# Designing a nanobody against cellobiose-specific PTS IIA

The target is PTS system cellobiose-specific IIA from an Erysipelotrichaceae bacterium.

Target sequence: MKNMELTCFNIISNAGAAKSAFLDALSAIKIKQFDSAKTKLKEGEHFLREAHKTHMGIISQEASGIKTEFSLLLMHAEDQINTAEIIKILVDELIQLYPKK

Starting nanobody, numbered sequentially rather than by an antibody scheme: QVQLQESGGGLVQAGGSLRLSCAASGSSVSRSIMGWYRQAPGKEREFVATISFTGSASYADSVKGRFTISRDNAKNTVYLQMNSLKPEDTAVYYCAVNVVDLDPLGRSKRYWGQGTQVTVSS

The predicted pose of the binder on its target:
Amino acid sequence: MKNMELTCFNIISNAGAAKSAFLDALSAIKIKQFDSAKTKLKEGEHFLREAHKTHMGIISQEASGIKTEFSLLLMHAEDQINTAEIIKILVDELIQLYPKK
Amino acid sequence: QVQLQESGGGLVQAGGSLRLSCAASGSSVSRSIMGWYRQAPGKEREFVATISFTGSASYADSVKGRFTISRDNAKNTVYLQMNSLKPEDTAVYYCAVNVVDLDPLGRSKRYWGQGTQVTVSS
Repeated sequence: MKNMELTCFNIISNAGAAKSAFLDALSAIKIKQFDSAKTKLKEGEHFLREAHKTHMGIISQEASGIKTEFSLLLMHAEDQINTAEIIKILVDELIQLYPKK
Repeated sequence: QVQLQESGGGLVQAGGSLRLSCAASGSSVSRSIMGWYRQAPGKEREFVATISFTGSASYADSVKGRFTISRDNAKNTVYLQMNSLKPEDTAVYYCAVNVVDLDPLGRSKRYWGQGTQVTVSS
């Protein structure tokens, strides 16, 4: 398996885990499980940081002169990290619409 | 369908060590994120460590420097080496696997093991 292919799947996996955690946090808020929601938000942020760390590895390689080959898998990885960020932003805003107790 | 089998828990004196194992089987586990979580009595389940299938590991602050997560991709097995154990580490430890499913939104599905008890006496 190519190193870039493994890197892209790493991004996709972490982004997916982040999306799940953020949406689970929103679900927990809806049923007033505030401590559970806080835990799930921290978990989502953890997975998102891991996705970003991996993504910055690609950026660093290009900055050092190692060219990145484009592929549909790479484009998918980029899309997935971006959508995870968008979901985080929306969940953060939606949570503020719920009364805290 | 993912099946998880944990082992390695037990009773240990403070300062001691334990090594937990979790073997995963089922579809899509080869590209999964594997991790360990723990739940002490009366507390919510908390993150301990994760490792990607490329070997990138991350740890909770409370265990950094004492615990090491590793994986054997050929066996789809994740390990947690726990050193310098403290009574505060007493908990049921759960193996978890996150797999990207056929979910249209690209969300992952998380599978949990049954848990293994770790008890650290003073």

All structures and changes in binding described here are computed predictions, unconfirmed by measurement.

## Design 1

Q: The starting nanobody is the first template. What follows from S to R at position 108 and R to K at position 110, both in CDR3?

A: The pair is predicted to be harmful, so the template stays. Binder S108 lies against target G16, with backbone hydrogen bonds to G16 and S20, while binder R110 forms a salt bridge with target E43. The variant cannot be placed reliably. Arginine may be too bulky so close to the target helix.

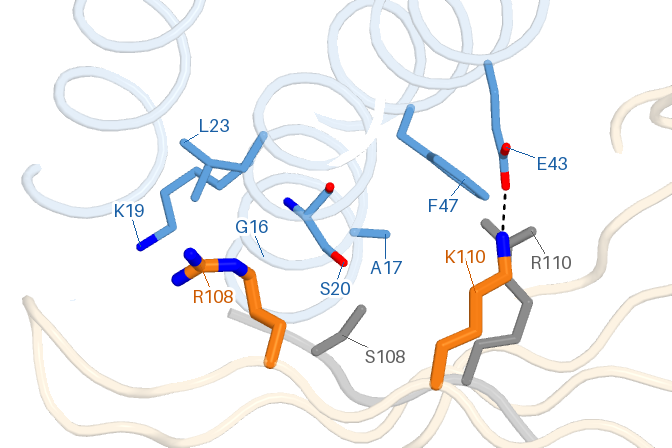
Positions 108 (S to R) and 110 (R to K) near target G16, S20 and E43, with old side chains gray, new ones orange and target residues blue. In every panel, a dashed line is a polar contact in that particular model; only those that persist from model to model count as bonds in the text.

## Design 2

Q: What about R to M at position 31 in CDR1, with R to K at position 110?

A: This design outperforms in silico and becomes the template. Binder M31 keeps arginine's contact with target F9 and adds target M1, but loses a backbone hydrogen bond to target S13. Binder K110 preserves the salt bridge to target E43. Methionine plausibly suits its nonpolar neighbors, though either substitution could supply the gain.

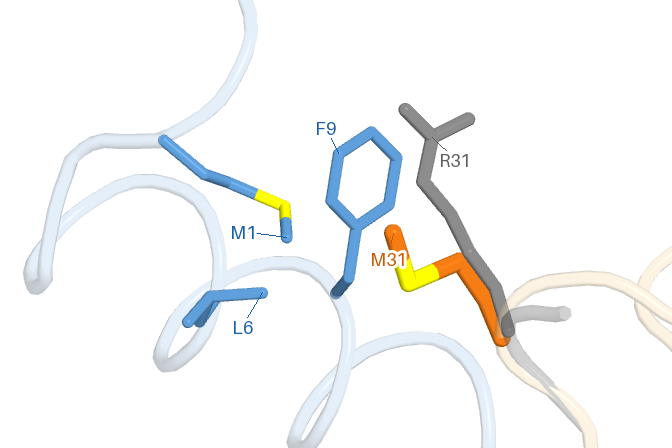
R to M at position 31, beside target M1, L6 and F9.

## Design 3

Q: How does M to R at position 31 fare alongside N to V at position 98 in CDR3?

A: The combination is predicted to be harmless, with no clear gain, and is not kept. Binder R31 trades target M1 for the backbone bond to target S13. Binder V98 only grazes target A17, which asparagine rests against. The effects may be small or may cancel.

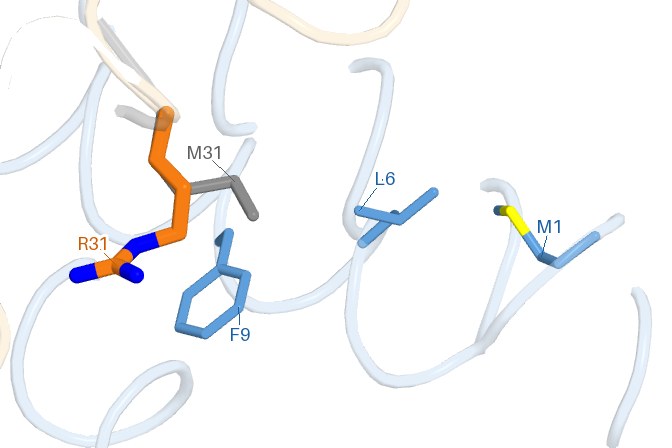
M to R at position 31, beside target M1, L6 and F9.

## Design 4

Q: What comes of S to V at position 56 in CDR2 and K to R at position 110?

A: The calculation disfavors them, and the template stands. Binder position 56 shifts from brushing target E50 to brushing target N10, and arginine bridges to target E43 just as lysine does. These contacts do little to explain the decline.

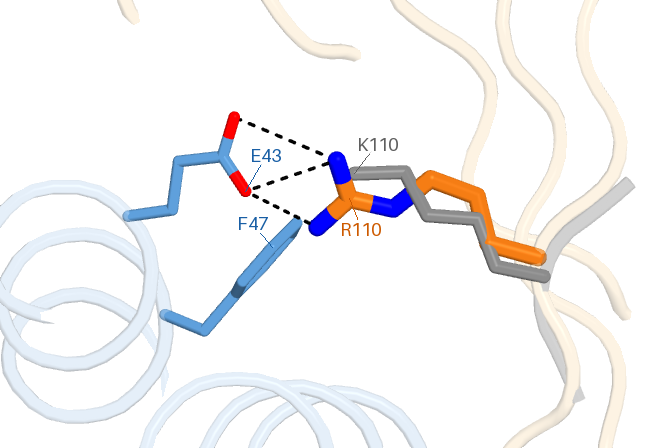
K to R at position 110, near target E43 and F47.

## Design 5

Q: Suppose T to S at position 54 in CDR2 accompanies N to V at position 98?

A: By the model, this design is less likely to bind, and it is dropped. Binder S54 keeps the hydrogen bond to target N10 but no longer rests on target L6, while binder V98 again loosens contact with target A17. Threonine's methyl group may matter beside the leucine.

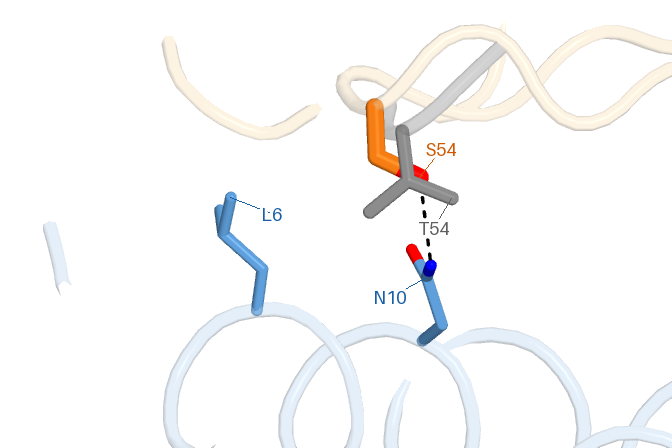
T to S at position 54, next to target L6 and N10.

## Design 6

Q: What results from M to R at position 31 and I to P at position 33 in CDR1, plus D to V at position 101 in CDR3?

A: The set is predicted to be helpful and forms the new template. Binder R31 keeps target F9 but leaves M1. Binder P33 covers target S13, N14 and F47 as isoleucine does, and position 101 has no lasting contact either way.

In CDR2, binder F53 gains packing against target F9 and N10 and binder S56 bonds to target K53, while binder T54 loses target L6 and N10. Proline may stiffen CDR1, but no substitution can be credited alone.

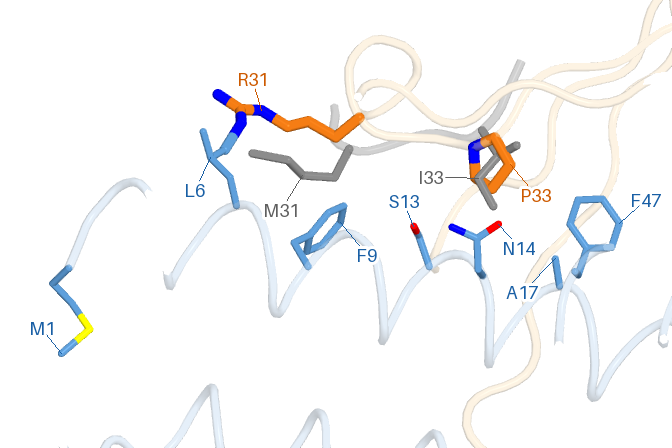
I to P at position 33 and M to R at position 31, near target F9, S13, N14 and F47.

## Design 7

Q: In CDR3, what is the effect of N to Q at position 98 and L to Y at position 105?

A: The variant underperforms in silico and is set aside. Binder Q98 still meets target A17 and F47, and binder Y105 keeps the backbone bond to target K19. However, binder P33 loses target N14 and F47, and binder S108 loses its bond to target S20. The larger side chains may disturb the neighboring fit.

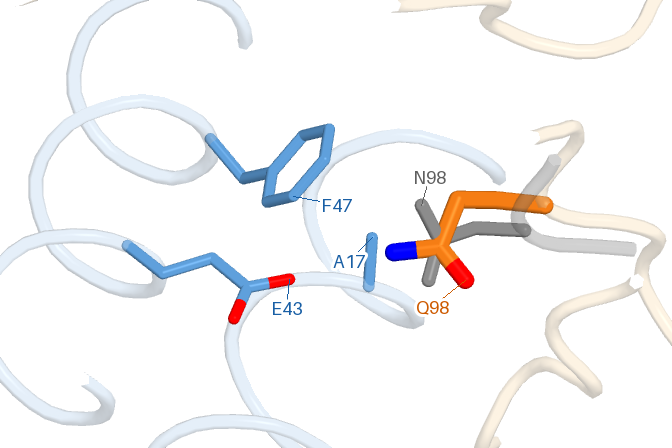
N to Q at position 98, near target A17, E43 and F47.

## Design 8

Q: What happens with S to D at position 56 and Y to F at position 59 in CDR2, plus R to F at position 107 in CDR3?

A: The calculation strongly disfavors this design, leaving the template unchanged. In the template, binder S56 hydrogen-bonds to target E50 and K53, binder Y59 skims target H46, and binder R107 lies along target K19, S20 and L23. No dependable pose emerges for the variant. Repulsion between aspartate and target E50 is one possible cause.

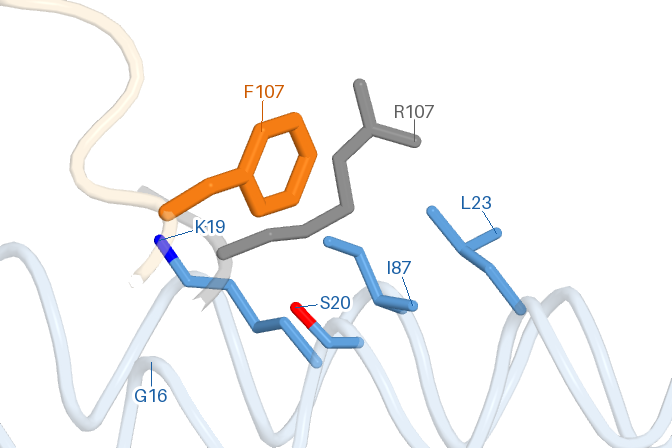
R to F at position 107, near target K19, S20 and L23.

## Design 9

Q: How do P to D at position 33 and S to T at position 56 fare?

A: They are predicted to be very harmful and are discarded. The variant's placement is too uncertain to read contacts from. Binder D33 would bring a charge near target S13, N14 and F47, a patch that accepts nonpolar isoleucine or proline. Binder T56 might also crowd the serine's bonds to target E50 and K53.

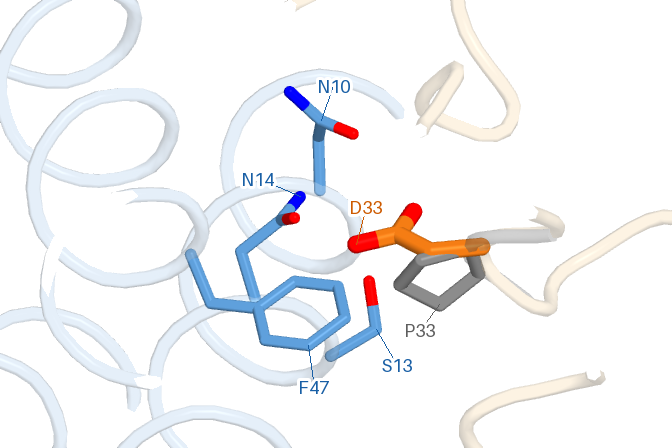
P to D at position 33, overlaid on the template's pose near target S13, N14 and F47.

## Design 10

Q: What follows from F to P at position 53 in CDR2 and N to V at position 98?

A: This design is more likely to bind, by the model, and takes over as template. Binder P53 keeps target L6 and N10 but releases F9. Binder V98 keeps target F47 and exchanges A17 for S13. In CDR2, binder T50 and S58 gain contact with target E50, and binder T54 regains target L6. Meanwhile, binder P33 loses target N14 and F47, and framework Y37 loses its bond to target E43.

Proline may help CDR2 settle. Valine at 98 appears in designs 3 and 5 without a net gain, so any benefit may depend on its surroundings.

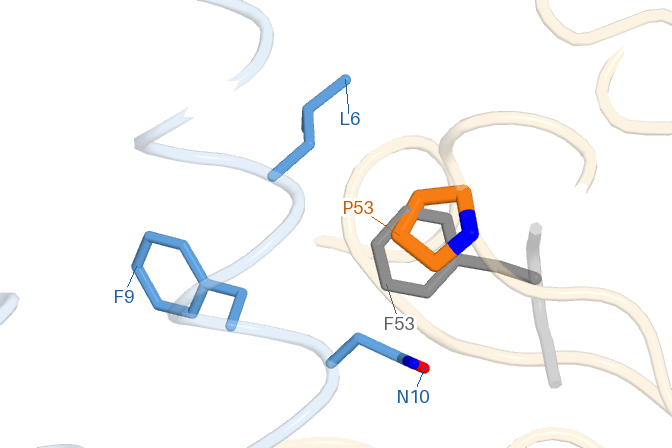
F to P at position 53, beside target L6, F9 and N10.

## Design 11

Q: What about S to G at position 58 in CDR2 and G to S at position 106 in CDR3?

A: The pair underperforms badly in silico and is not kept. Without a hydroxyl, binder G58 loses the hydrogen bonds to target E50 and K53. Binder S106 packs against and bonds to target Q80, which glycine only grazes, but this apparently cannot compensate.

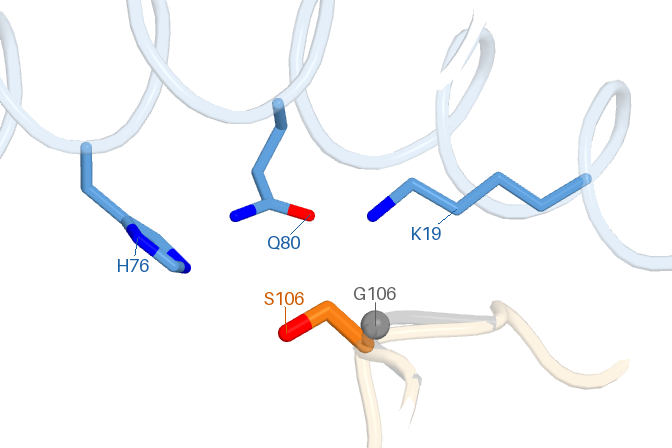
G to S at position 106, near target K19, H76 and Q80.

## Design 12

Q: Suppose the substitutions are S to N at position 58 and V to Y at position 98?

A: The model finds binding much less likely, so the template remains. Binder N58 turns from target E50 and K53 to bond with H46. Binder Y98 keeps target F47, swaps S13 for A17 and bonds to E43. Binder R31, P33 and Y37 regain contacts, but binder F47 loses target H46, binder T50 loses target E50, and binder P53 loses target L6. The new bonds seem to come at the expense of CDR2's fit.

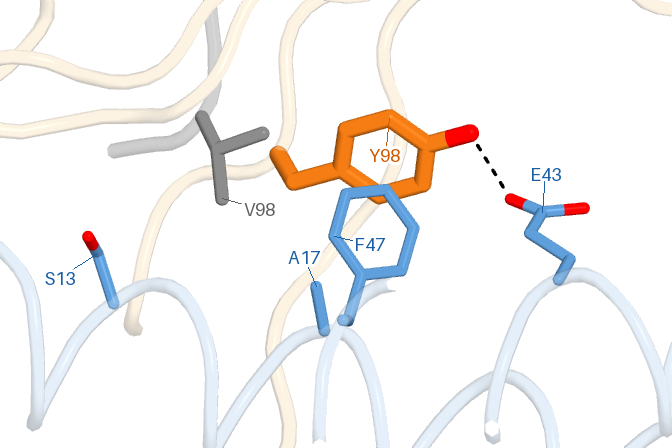
V to Y at position 98, near target S13, A17, E43 and F47.

## Design 13

Q: What comes of T to V at position 54 and L to H at position 105?

A: These are predicted to be harmful and are dropped. Binder V54 keeps target L6 and adds N3, and binder H105 retains the backbone bond to target K19. Nearby, binder R107 loses target K19 and binder S108 its backbone bond to target S20. As in design 7, replacing L105 may unsettle CDR3.

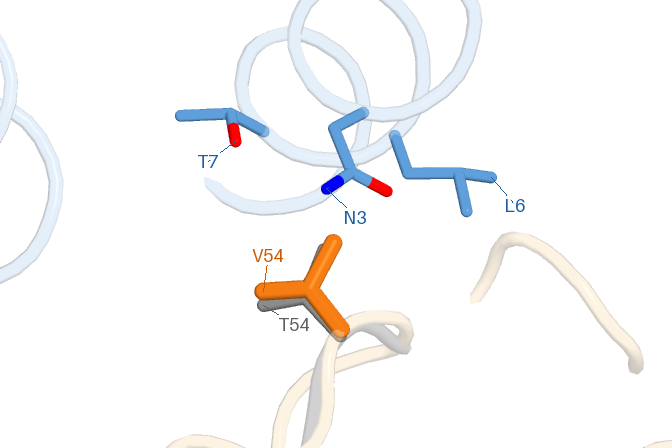
T to V at position 54, beside target N3, L6 and T7.

## Design 14

Q: What results from R to L at position 31, P to I at position 33 and S to A at position 108?

A: The calculation heavily disfavors the set, and the template holds. Binder L31 still meets target F9, and binder I33 adds target N14 to S13. Binder A108 keeps its backbone bonds but loses serine's packing on target S13 and the hydrogen bond to that residue's backbone.

Framework contacts with target E43 and S36 appear, while CDR2 loses contacts with target N10, E50 and K53. The missing hydroxyl and the loss of proline's rigidity could both contribute.

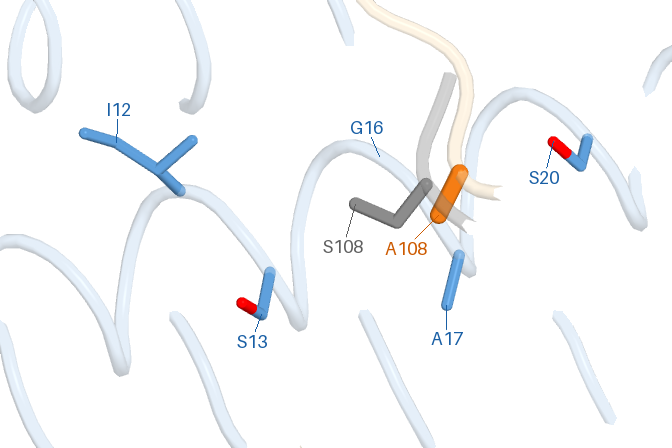
S to A at position 108, near target S13, G16 and S20.

## Design 15

Q: How does S to A at position 30 in CDR1 fare with S to R at position 108?

A: This variant is far less likely to bind, by the model, and is discarded. It yields no trustworthy pose. Binder S30 only brushes target L6, whereas binder S108 nestles against target S13 and G16. As in design 1, arginine's bulk is the likelier problem.

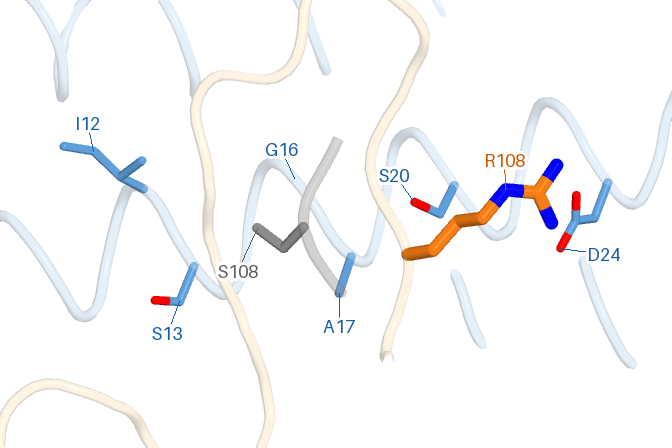
S to R at position 108, overlaid on the template's pose near target S13, G16 and S20.

## Design 16

Q: What happens with R to S at position 31 and S to M at position 108?

A: The design underperforms severely in silico and is not adopted. Its position on the target is uncertain. Binder S31 may be too short to reach target F9, while binder M108 adds bulk beside target G16 and lacks the hydroxyl that bonds to target S13.

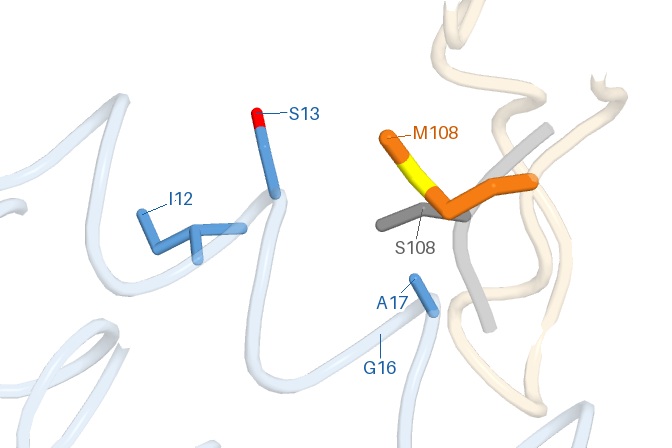
S to M at position 108, near target I12, S13, G16 and A17.

## Design 17

Q: What follows from T to N at position 50 in CDR2, S to N at position 58 and R to N at position 107?

A: Together they are predicted to be very harmful, and the template stays. No reliable complex is found. In the template, binder T50 rests on target E50, binder S58 bonds to target E50 and K53, and binder R107 lies on target K19 and S20. Asparagine may reproduce these contacts poorly, as it does at position 58 in design 12.

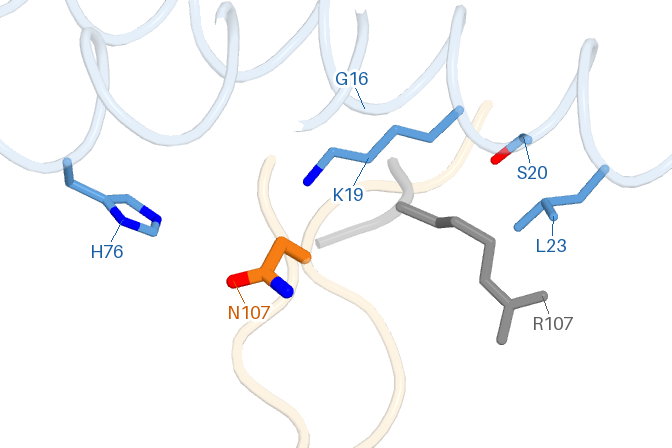
R to N at position 107, overlaid on the template's pose near target K19, S20 and L23.

## Design 18

Q: What about S to G at position 58 with G to A at position 106?

A: The pair is strongly disfavored by the calculation and is dropped. Binder G58 again loses the bonds to target E50 and K53, and binder A106 makes no lasting contact. Framework contacts with target E43 and S36 appear, but binder T50, V100 and L105 lose target E50, S13 and K19, respectively. Both designs with G58 also replace G106, so the two effects cannot be separated.

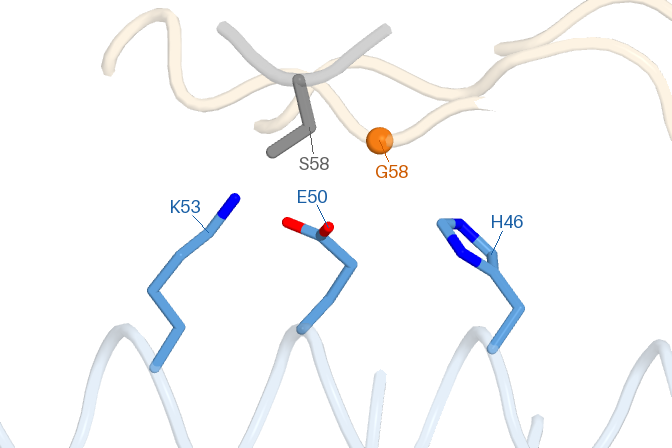
S to G at position 58, near target H46, E50 and K53.

## The best design

Design 10 is the best overall: QVQLQESGGGLVQAGGSLRLSCAASGSSVSRSPMGWYRQAPGKEREFVATISPTGSASYADSVKGRFTISRDNAKNTVYLQMNSLKPEDTAVYYCAVVVVVLDPLGRSKKYWGQGTQVTVSS

It differs from the start by P33, P53, V98, V101 and K110. It is predicted to bind far better, with moderate confidence in the modelled interface.

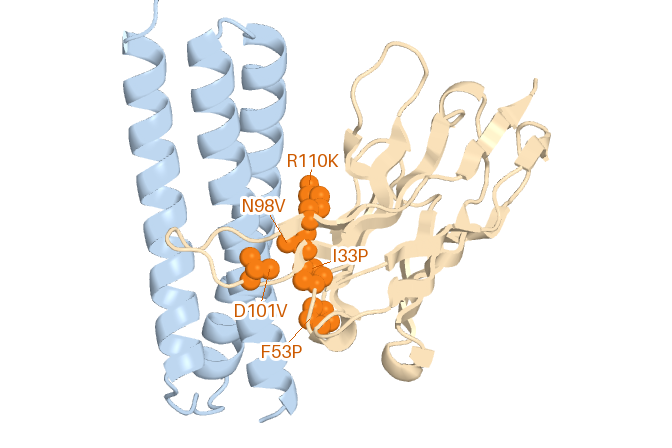
The final complex, with the target pale blue, the binder pale orange and side chains that differ from the start shown as orange spheres.

## What this target wants

The predictions favor small hydroxyl side chains at two sites: binder S108, against target S13 and G16, and binder S58, bonding to target E50 and K53. Every design replacing either does worse, though always alongside other substitutions.

Along target L6, F9, N10, I12, S13 and F47, the models favor compact, largely nonpolar residues: binder P33, P53, T54, V98 and V100. A long side chain at binder position 31, arginine or methionine, covers target F9. A positive charge at binder position 110 pairs with target E43, and binder L105 and R107 hold CDR3 along target K19 and S20.

The calculations argue against bulk at binder position 108, aspartate at 33 or 56, aromatic residues at 105, and replacing G106. They also suggest that a new contact is worth little when established ones are lost with it.